Substitutions in an antibody Fv against a Mesorhizobium KaiB domain protein

The antibody covered one helix of the target, a KaiB domain protein from Mesorhizobium, along with the loop after it and a patch near the C-terminus. On that helix, a leucine and a methionine lay among charged glutamates and arginines. All structures and binding effects described here came from a computer model, and none was measured.

Target sequence: MSVSDRSDPGANGLLRLYVAGDAPGARRALENRLRIMEELAGGIEIQIVDVLAHPEEAERAGILATPTLSDESTTPPRRLIGDISNIAQVLDYFGYRKKDSGYDHS

Starting antibody: VH: QVQLQQSGPRLVRPSQTLSLTCAISGDSISNIDVFWSWIRQSPSRGLEWLGRTTAASPPTNDYAVSVKSRITVNPDTSRNQFTLQLNSVTPEDTALYYCARLLIGRGISAFDYWGQGTLVTVSS VL: QSALTQPASVSGSPGQSITISCTGTSSDGEYHAYFSWYQQHPDKAPKVLLYDASKRPSGVSSRFSGSKSGNTASLTISGLQAEDQADYHCSSLTHLKQYVFGGGTKLTVL

The two are predicted to dock like this:
Amino acid sequence: MSVSDRSDPGANGLLRLYVAGDAPGARRALENRLRIMEELAGGIEIQIVDVLAHPEEAERAGILATPTLSDESTTPPRRLIGDISNIAQVLDYFGYRKKDSGYDHS
Amino acid sequence: QVQLQQSGPRLVRPSQTLSLTCAISGDSISNIDVFWSWIRQSPSRGLEWLGRTTAASPPTNDYAVSVKSRITVNPDTSRNQFTLQLNSVTPEDTALYYCARLLIGRGISAFDYWGQGTLVTVSS
Amino acid sequence: QSALTQPASVSGSPGQSITISCTGTSSDGEYHAYFSWYQQHPDKAPKVLLYDASKRPSGVSSRFSGSKSGNTASLTISGLQAEDQADYHCSSLTHLKQYVFGGGTKLTVL
Repeated sequence: MSVSDRSDPGANGLLRLYVAGDAPGARRALENRLRIMEELAGGIEIQIVDVLAHPEEAERAGILATPTLSDESTTPPRRLIGDISNIAQVLDYFGYRKKDSGYDHS
Repeated sequence: QVQLQQSGPRLVRPSQTLSLTCAISGDSISNIDVFWSWIRQSPSRGLEWLGRTTAASPPTNDYAVSVKSRITVNPDTSRNQFTLQLNSVTPEDTALYYCARLLIGRGISAFDYWGQGTLVTVSS
Repeated sequence: QSALTQPASVSGSPGQSITISCTGTSSDGEYHAYFSWYQQHPDKAPKVLLYDASKRPSGVSSRFSGSKSGNTASLTISGLQAEDQADYHCSSLTHLKQYVFGGGTKLTVL
């Protein structure tokens, strides 16, 4: 499907990335968050939740492991646990689609 | 206020390594919303993006295709700075070199703070 | 040749408006995202004027505005002032995740 150059008036989605402190797994996840956001040219927002600073949010969401990337706009939430370095697979899992001529714009 | 302060030699011989340092104040190299970048400017090429790094350990870097085989950009979290190393330079690497902060976010991808620039001459 | 094409120069008189174009290659599979604009006075580092084609950072005059259509971004400077005389650079992110810059446009205020 082809969309206009800019389709960012609608949020493509809001995701949450649950991490624990600044451990190496957390650092890699945070870097990949930037790459995911860049890949969609700003069509996705990924909020960070540090479970050490906000354990009640992680407990409420039922987060059992970190890192976890979660789409909580669906019921049940869609979640990827662990490595998010394969950007294309992550985007496909959450339903983000690459356009025929590139990407959905920002 | 964010400031980027550059340092390094201004004259480099052909075949040697060009090395520059960018010190950050008013921000942390570990800022999770930015990449730290090098850009150069010459009359023949204009502004040319060279590459970027994060404070990851080990760092994960992206480089421009034109210099990918010769470039390394490294963060130094203990000194809140990052470096450029460009190997095997030729006179075509003579340029005004800038470090810059690449801010990423929803609808943003722009170099919002720049260092003062360092003119590096490659000459025998 | 730069992946982003800008006119080499443009001129205008004080009080006038001018527009500088920046066009990315439309070769098979190419597109450009995150157009941004930078002003550079002689002997100074570039300074960001616009990001995401049309958004202004705090402290940038509303005389600077921008738009985008396809692979073409436009910077408009209204109410030209002598201090606007500078080089103007556009930048974008390509589909190959390379940041590229246009060749620059020298604005002369006559």

Residues are numbered sequentially along each chain, without an antibody numbering scheme. At the start, heavy-chain Phe35 and Ile104 rested against target Leu34, while heavy-chain Asp33, Arg52 and Asp62 formed salt bridges with target Arg33, Glu38 and Arg35, respectively. Each mutant was made from, and compared with, the best design so far, called the parent sequence.

(1) Light-chain Tyr31Trp + Asp52Ser was less likely to bind, by the model. In the parent sequence, Tyr31 in CDR-L1 lay against target Gly102, and Asp52 in CDR-L2 had no lasting contact. The mutant could not be placed reliably on the target, and the effect of the larger ring could not be separated from that of the lost charge.

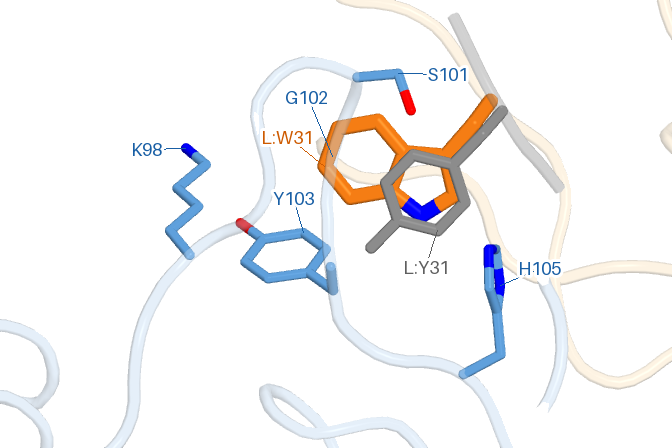
Light-chain Tyr31Trp overlaid on the parent pose near target Lys98, Gly102 and Tyr103, with the old side chain gray, the new one orange and target residues blue. Here and below, any dashes link polar atoms that lie close in one sampled model; some don't hold up in repeat predictions, and the text doesn't count them.

(2) Light-chain Lys97Met lowered the predicted likelihood of binding. This CDR-L3 lysine had formed a salt bridge with target Glu39. Methionine has a similar length but no charge, so losing that pairing may explain why the model found no dependable pose.

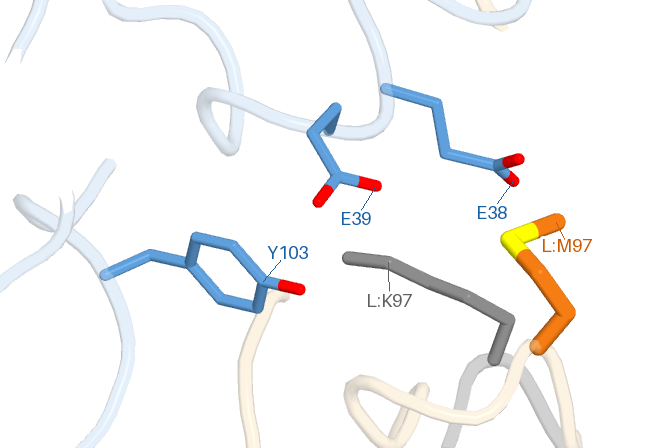
Light-chain Lys97Met overlaid on the parent pose, with target Glu38, Glu39 and Tyr103.

(3) With heavy-chain Gly105Tyr, the model judged binding less likely. The glycine, in CDR-H3, had only grazed target Met37, and the mutant's placement was uncertain. A bulky ring may not have fitted there, or the loop may have needed glycine's backbone freedom.

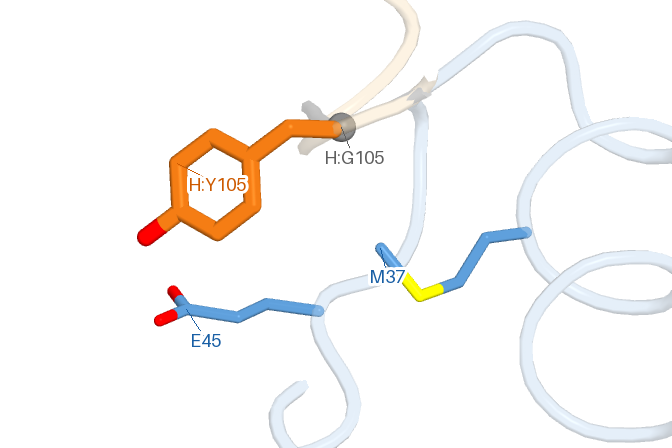
Heavy-chain Gly105Tyr overlaid on the parent pose, with target Met37 and Glu45.

(4) Heavy-chain Ser109Lys was more likely to bind, by the model, and became the parent sequence. The short CDR-H3 serine had scarcely reached target Glu38. Lysine lay along that residue and hydrogen-bonded to the backbone of target Met37 and Leu40, plausibly because the free carbonyls at a helix's end suit a positive amine. The antibody also shifted, bringing heavy-chain Ile104 against target Met37 while parting heavy-chain Asp62 from target Arg35 and loosening light-chain Leu93 from target Glu38.

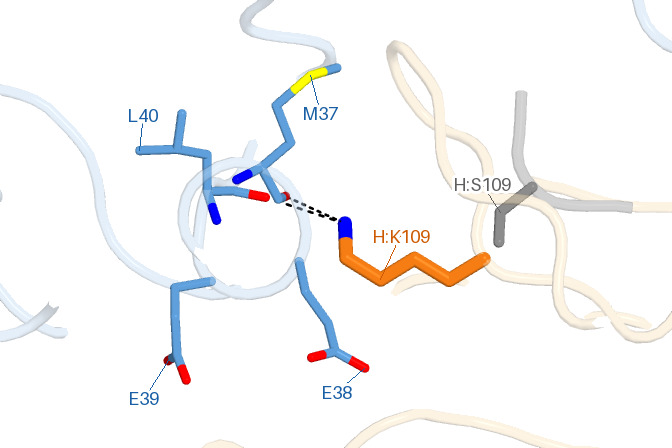
Heavy-chain Ser109Lys with target Met37, Glu38, Glu39 and Leu40.

(5) Heavy-chain Thr60Arg + Lys109Ser made binding far less likely in the model. Thr60 in CDR-H2 had rested against target Arg35, where another arginine could be repelled. Restoring serine at 109 also removed the side chain that reached the backbone of target Met37 and Leu40. No reliable complex emerged, and either substitution could have been responsible.

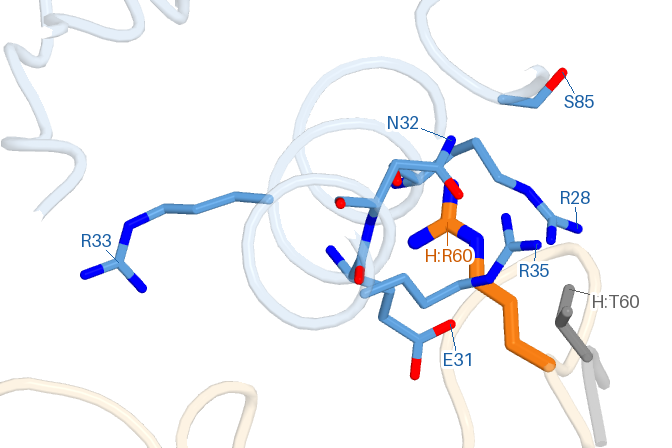
Heavy-chain Thr60Arg overlaid on the parent pose, with target Glu31, Asn32 and Arg35.

(6) For heavy-chain Phe35Lys, the predicted chance of binding fell sharply. The CDR-H1 phenylalanine had covered target Leu34, a good match of nonpolar surfaces. The mutant had no convincing pose, probably because a flexible, charged side chain was a poor replacement for that ring.

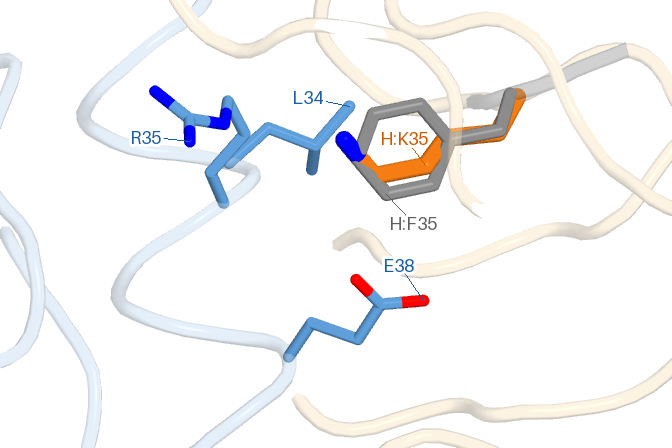
Heavy-chain Phe35Lys overlaid on the parent pose, with target Leu34, Arg35 and Glu38.

(7) Heavy-chain Asp33Ser was much less likely to bind, by the model. Asp33 in CDR-H1 had paired with target Arg33, and the mutant could not be positioned with confidence. Serine can form hydrogen bonds but not salt bridges, which suggested that the negative charge mattered.

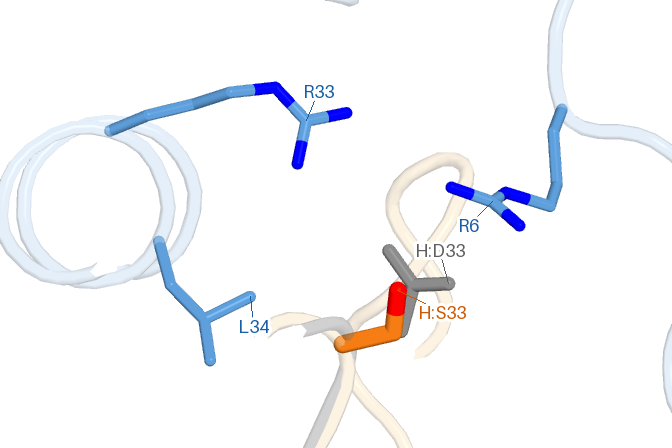
Heavy-chain Asp33Ser overlaid on the parent pose, with target Arg6, Arg33 and Leu34.

(8) Light-chain Leu93Lys made binding far more likely in the model and was carried forward. The CDR-L3 leucine had been only brushing target Glu38. Lysine lay against that residue and formed a salt bridge with target Glu39, so its hydrocarbon stem and charged tip both appeared useful beside this acidic pair. Elsewhere, heavy-chain Asp62 regained its bridge to target Arg35 and no longer sat near the like charge of target Glu38, although light-chain Tyr34 lost a hydrogen bond to the backbone of target Gly42.

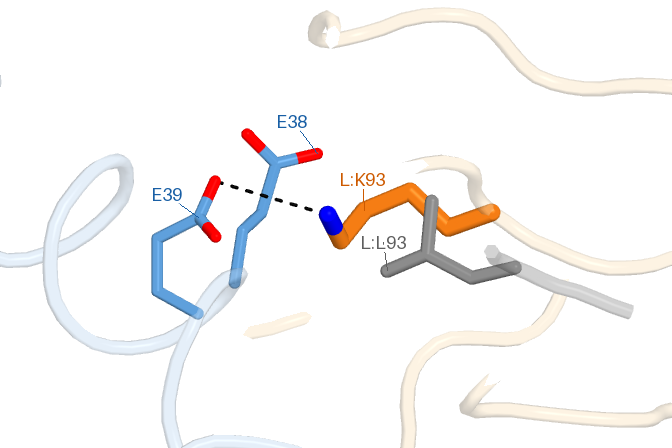
Light-chain Leu93Lys with target Glu38 and Glu39.

(9) With heavy-chain Thr60Tyr + Gly107Asn, the model rated binding much less likely. Thr60 had hydrogen-bonded to target Glu31 through both backbone and side chain. Tyrosine instead leaned on target Glu31 and Arg35 and bonded to Asn32, while position 107 in CDR-H3 stayed at the fringe of the interface. The pose moved, giving heavy-chain Lys109 a salt bridge to target Glu38 but breaking the one from heavy-chain Asp62 to target Arg35. The new contacts apparently did not repay the losses, though neither substitution was tested alone.

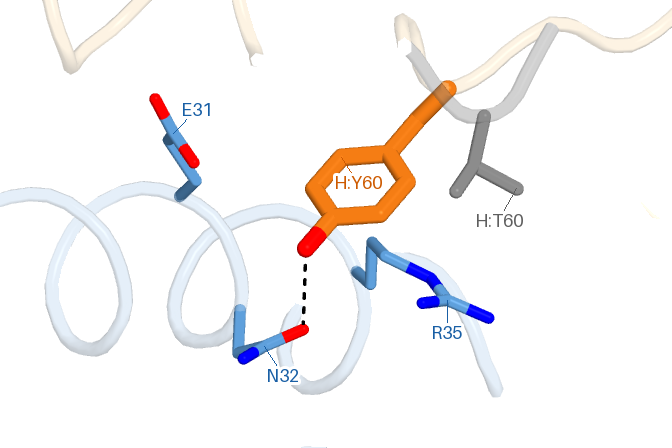
Heavy-chain Thr60Tyr with target Glu31, Asn32 and Arg35, the parent overlaid on the mutant's pose.

(10) Heavy-chain Ala56Ile + light-chain His95Ser raised the predicted likelihood of binding, and both entered the parent sequence. Ala56 in CDR-H2 had touched target Glu31. The larger isoleucine also reached target Arg27, and neighboring heavy-chain Ser57 settled against target Arg27 and Arg28. Position 95 in CDR-L3 had no stable contact before or after. The wider packing offered a plausible explanation, but the gain could be assigned only to the pair.

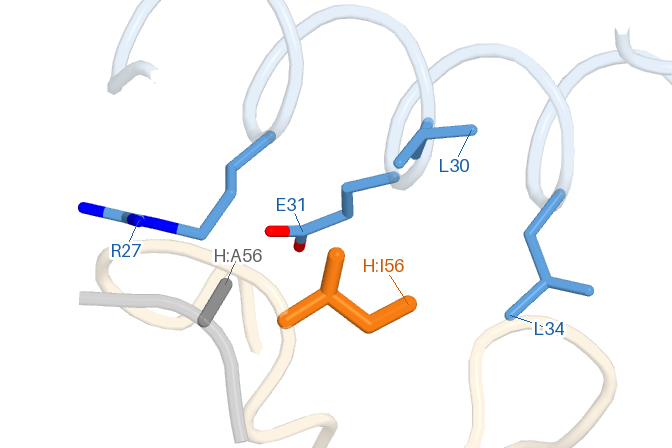
Heavy-chain Ala56Ile with target Arg27, Leu30, Glu31 and Leu34.

(11) Light-chain Ala33Gly was about as likely to bind as the parent sequence, by the model, and was not kept. Either residue at this CDR-L1 position merely skimmed target Asp100 and Ser101, so the methyl group seemed to contribute little. A hydrogen bond from the backbone of heavy-chain Gly105 to target Arg33 disappeared without evident cost.

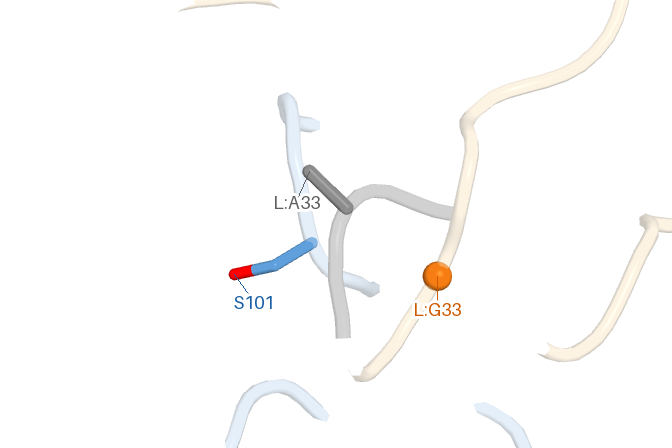
Light-chain Ala33Gly with target Ser101, the parent overlaid on the mutant's pose.

(12) Heavy-chain Val34Glu + Gly105Gln left the antibody far less likely to bind in the model. Val34 in CDR-H1 had lightly touched target Leu34, and the Gly105 backbone had bonded to target Arg33. The mutant gave no trustworthy pose. A charge near the nonpolar patch, a side chain in place of glycine, or both may have disturbed the loops.

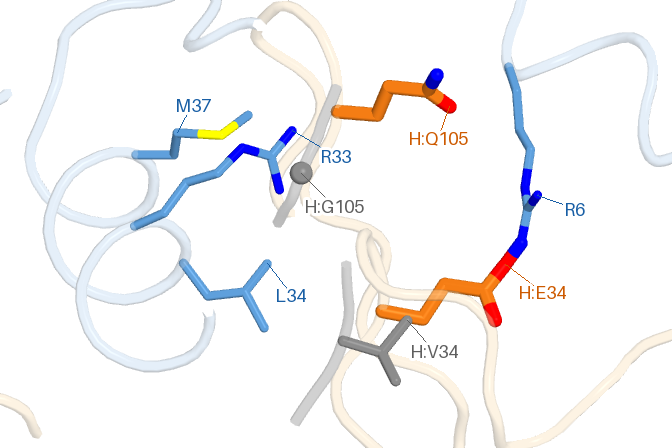
Heavy-chain Val34Glu + Gly105Gln with target Arg6, Arg33, Leu34 and Met37.

(13) Light-chain Tyr99Phe left the predicted chance of binding essentially unchanged, and tyrosine stayed. In CDR-L3, it had both hydrogen-bonded to target Glu38 and pressed against it, whereas phenylalanine made only glancing contact. The hydroxyl seemed dispensable, perhaps because other antibody side chains also held that glutamate.

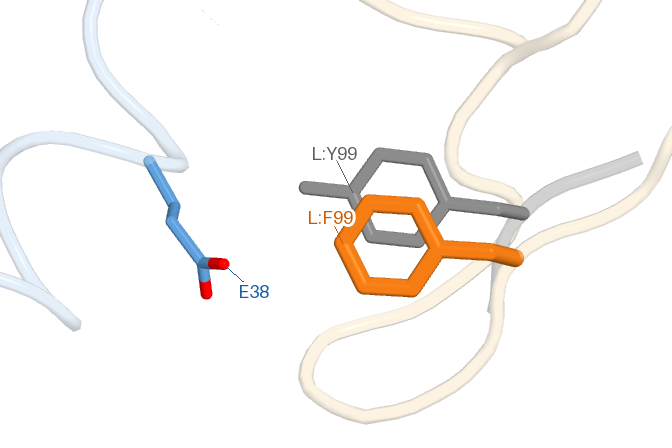
Light-chain Tyr99Phe with target Glu38.

(14) Heavy-chain Phe35Arg was far less likely to bind, by the model. Arginine kept the contact with target Leu34 and added salt bridges to target Glu31 and Glu38. However, the antibody shifted, heavy-chain Ile32 lost its backbone hydrogen bond to target Arg33, and heavy-chain Ile56 and Ser57 came away from target Arg27. Together with the lysine mutant, this suggested that the site preferred a nonpolar ring to a positive charge, even one that found partners.

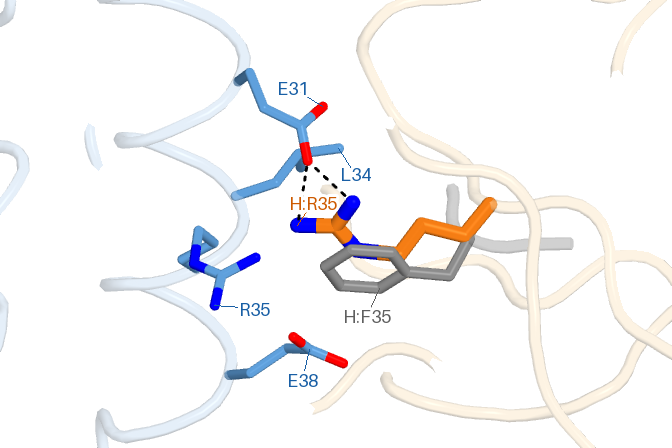
Heavy-chain Phe35Arg with target Glu31, Leu34, Arg35 and Glu38.

(15) After light-chain Tyr34Val, the model found binding about as likely as before, and the parent sequence was retained. The CDR-L1 tyrosine had rested on target Gly42, while the shorter valine made no persistent contact. This contact with the target's loop appeared to carry little weight.

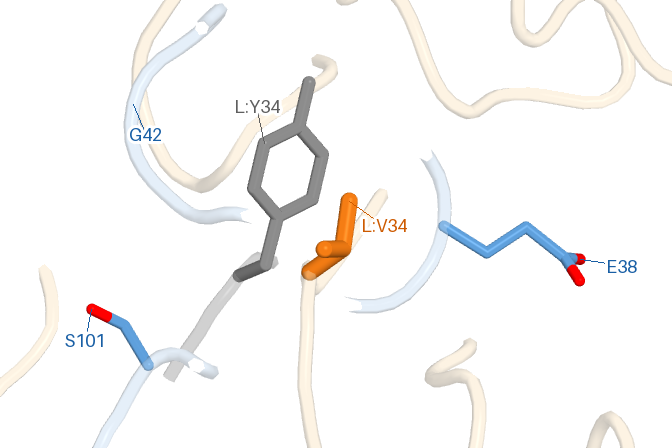
Light-chain Tyr34Val with target Glu38, Gly42 and Ser101.

(16) Heavy-chain Ile104His greatly reduced the predicted likelihood of binding. The CDR-H3 isoleucine had nestled against target Leu34, Met37 and Glu38 at the center of the site. Histidine is flat and more polar and probably suited this largely nonpolar patch poorly, although the model offered no secure pose to confirm it.

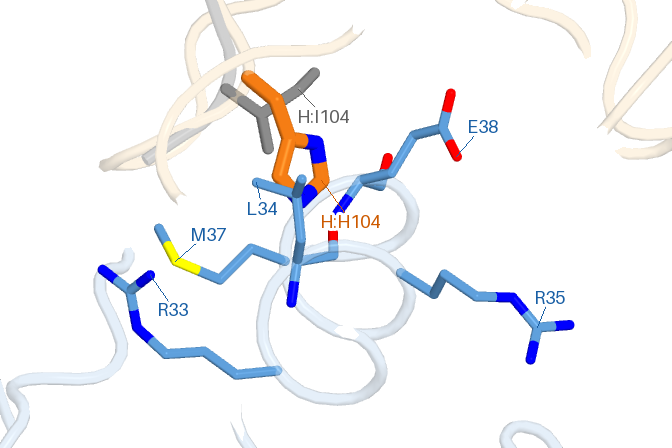
Heavy-chain Ile104His overlaid on the parent pose, with target Leu34, Met37 and Glu38.

The best design overall was mutant 10, carrying heavy-chain Ala56Ile + Ser109Lys and light-chain Leu93Lys + His95Ser. By the model, it was far more likely to bind than the starting antibody, and its interface was predicted with confidence.

Final antibody: VH: QVQLQQSGPRLVRPSQTLSLTCAISGDSISNIDVFWSWIRQSPSRGLEWLGRTTAISPPTNDYAVSVKSRITVNPDTSRNQFTLQLNSVTPEDTALYYCARLLIGRGIKAFDYWGQGTLVTVSS VL: QSALTQPASVSGSPGQSITISCTGTSSDGEYHAYFSWYQQHPDKAPKVLLYDASKRPSGVSSRFSGSKSGNTASLTISGLQAEDQADYHCSSKTSLKQYVFGGGTKLTVL

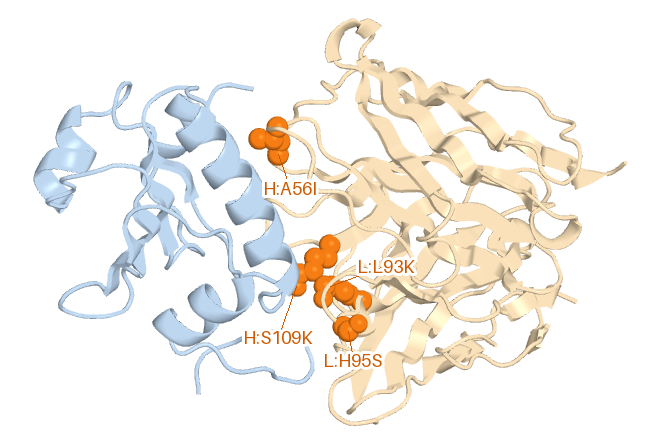
The whole final complex, with the target pale blue, the antibody pale orange and side chains that differ from the start shown as orange spheres.

The predictions favored a nonpolar center, with heavy-chain Phe35 and Ile104 over the patch formed by target Leu34 and Met37. Around it they favored complementary charges: heavy-chain Asp33 facing target Arg33, and lysines at heavy-chain 109 and light-chain 93 beside the acidic pair of target Glu38 and Glu39. Heavy-chain Arg52 also bridged to Glu38 but was never varied. Lysine was preferred to methionine at light-chain 97 in the starting antibody, although in the final complex it lay near target Arg35 without its earlier salt bridge. On evidence from paired substitutions only, the predictions also favored isoleucine at heavy-chain 56 against target Arg27 and threonine at heavy-chain 60 beside target Glu31.

Light-chain positions 33, 34 and 99 each tolerated a smaller side chain. The changes to avoid, by the model, were positive or polar residues in the nonpolar center, loss of the charge at heavy-chain 33, and bulk in place of heavy-chain Gly105. Added salt bridges did not rescue mutants that shifted the antibody away from its existing contacts.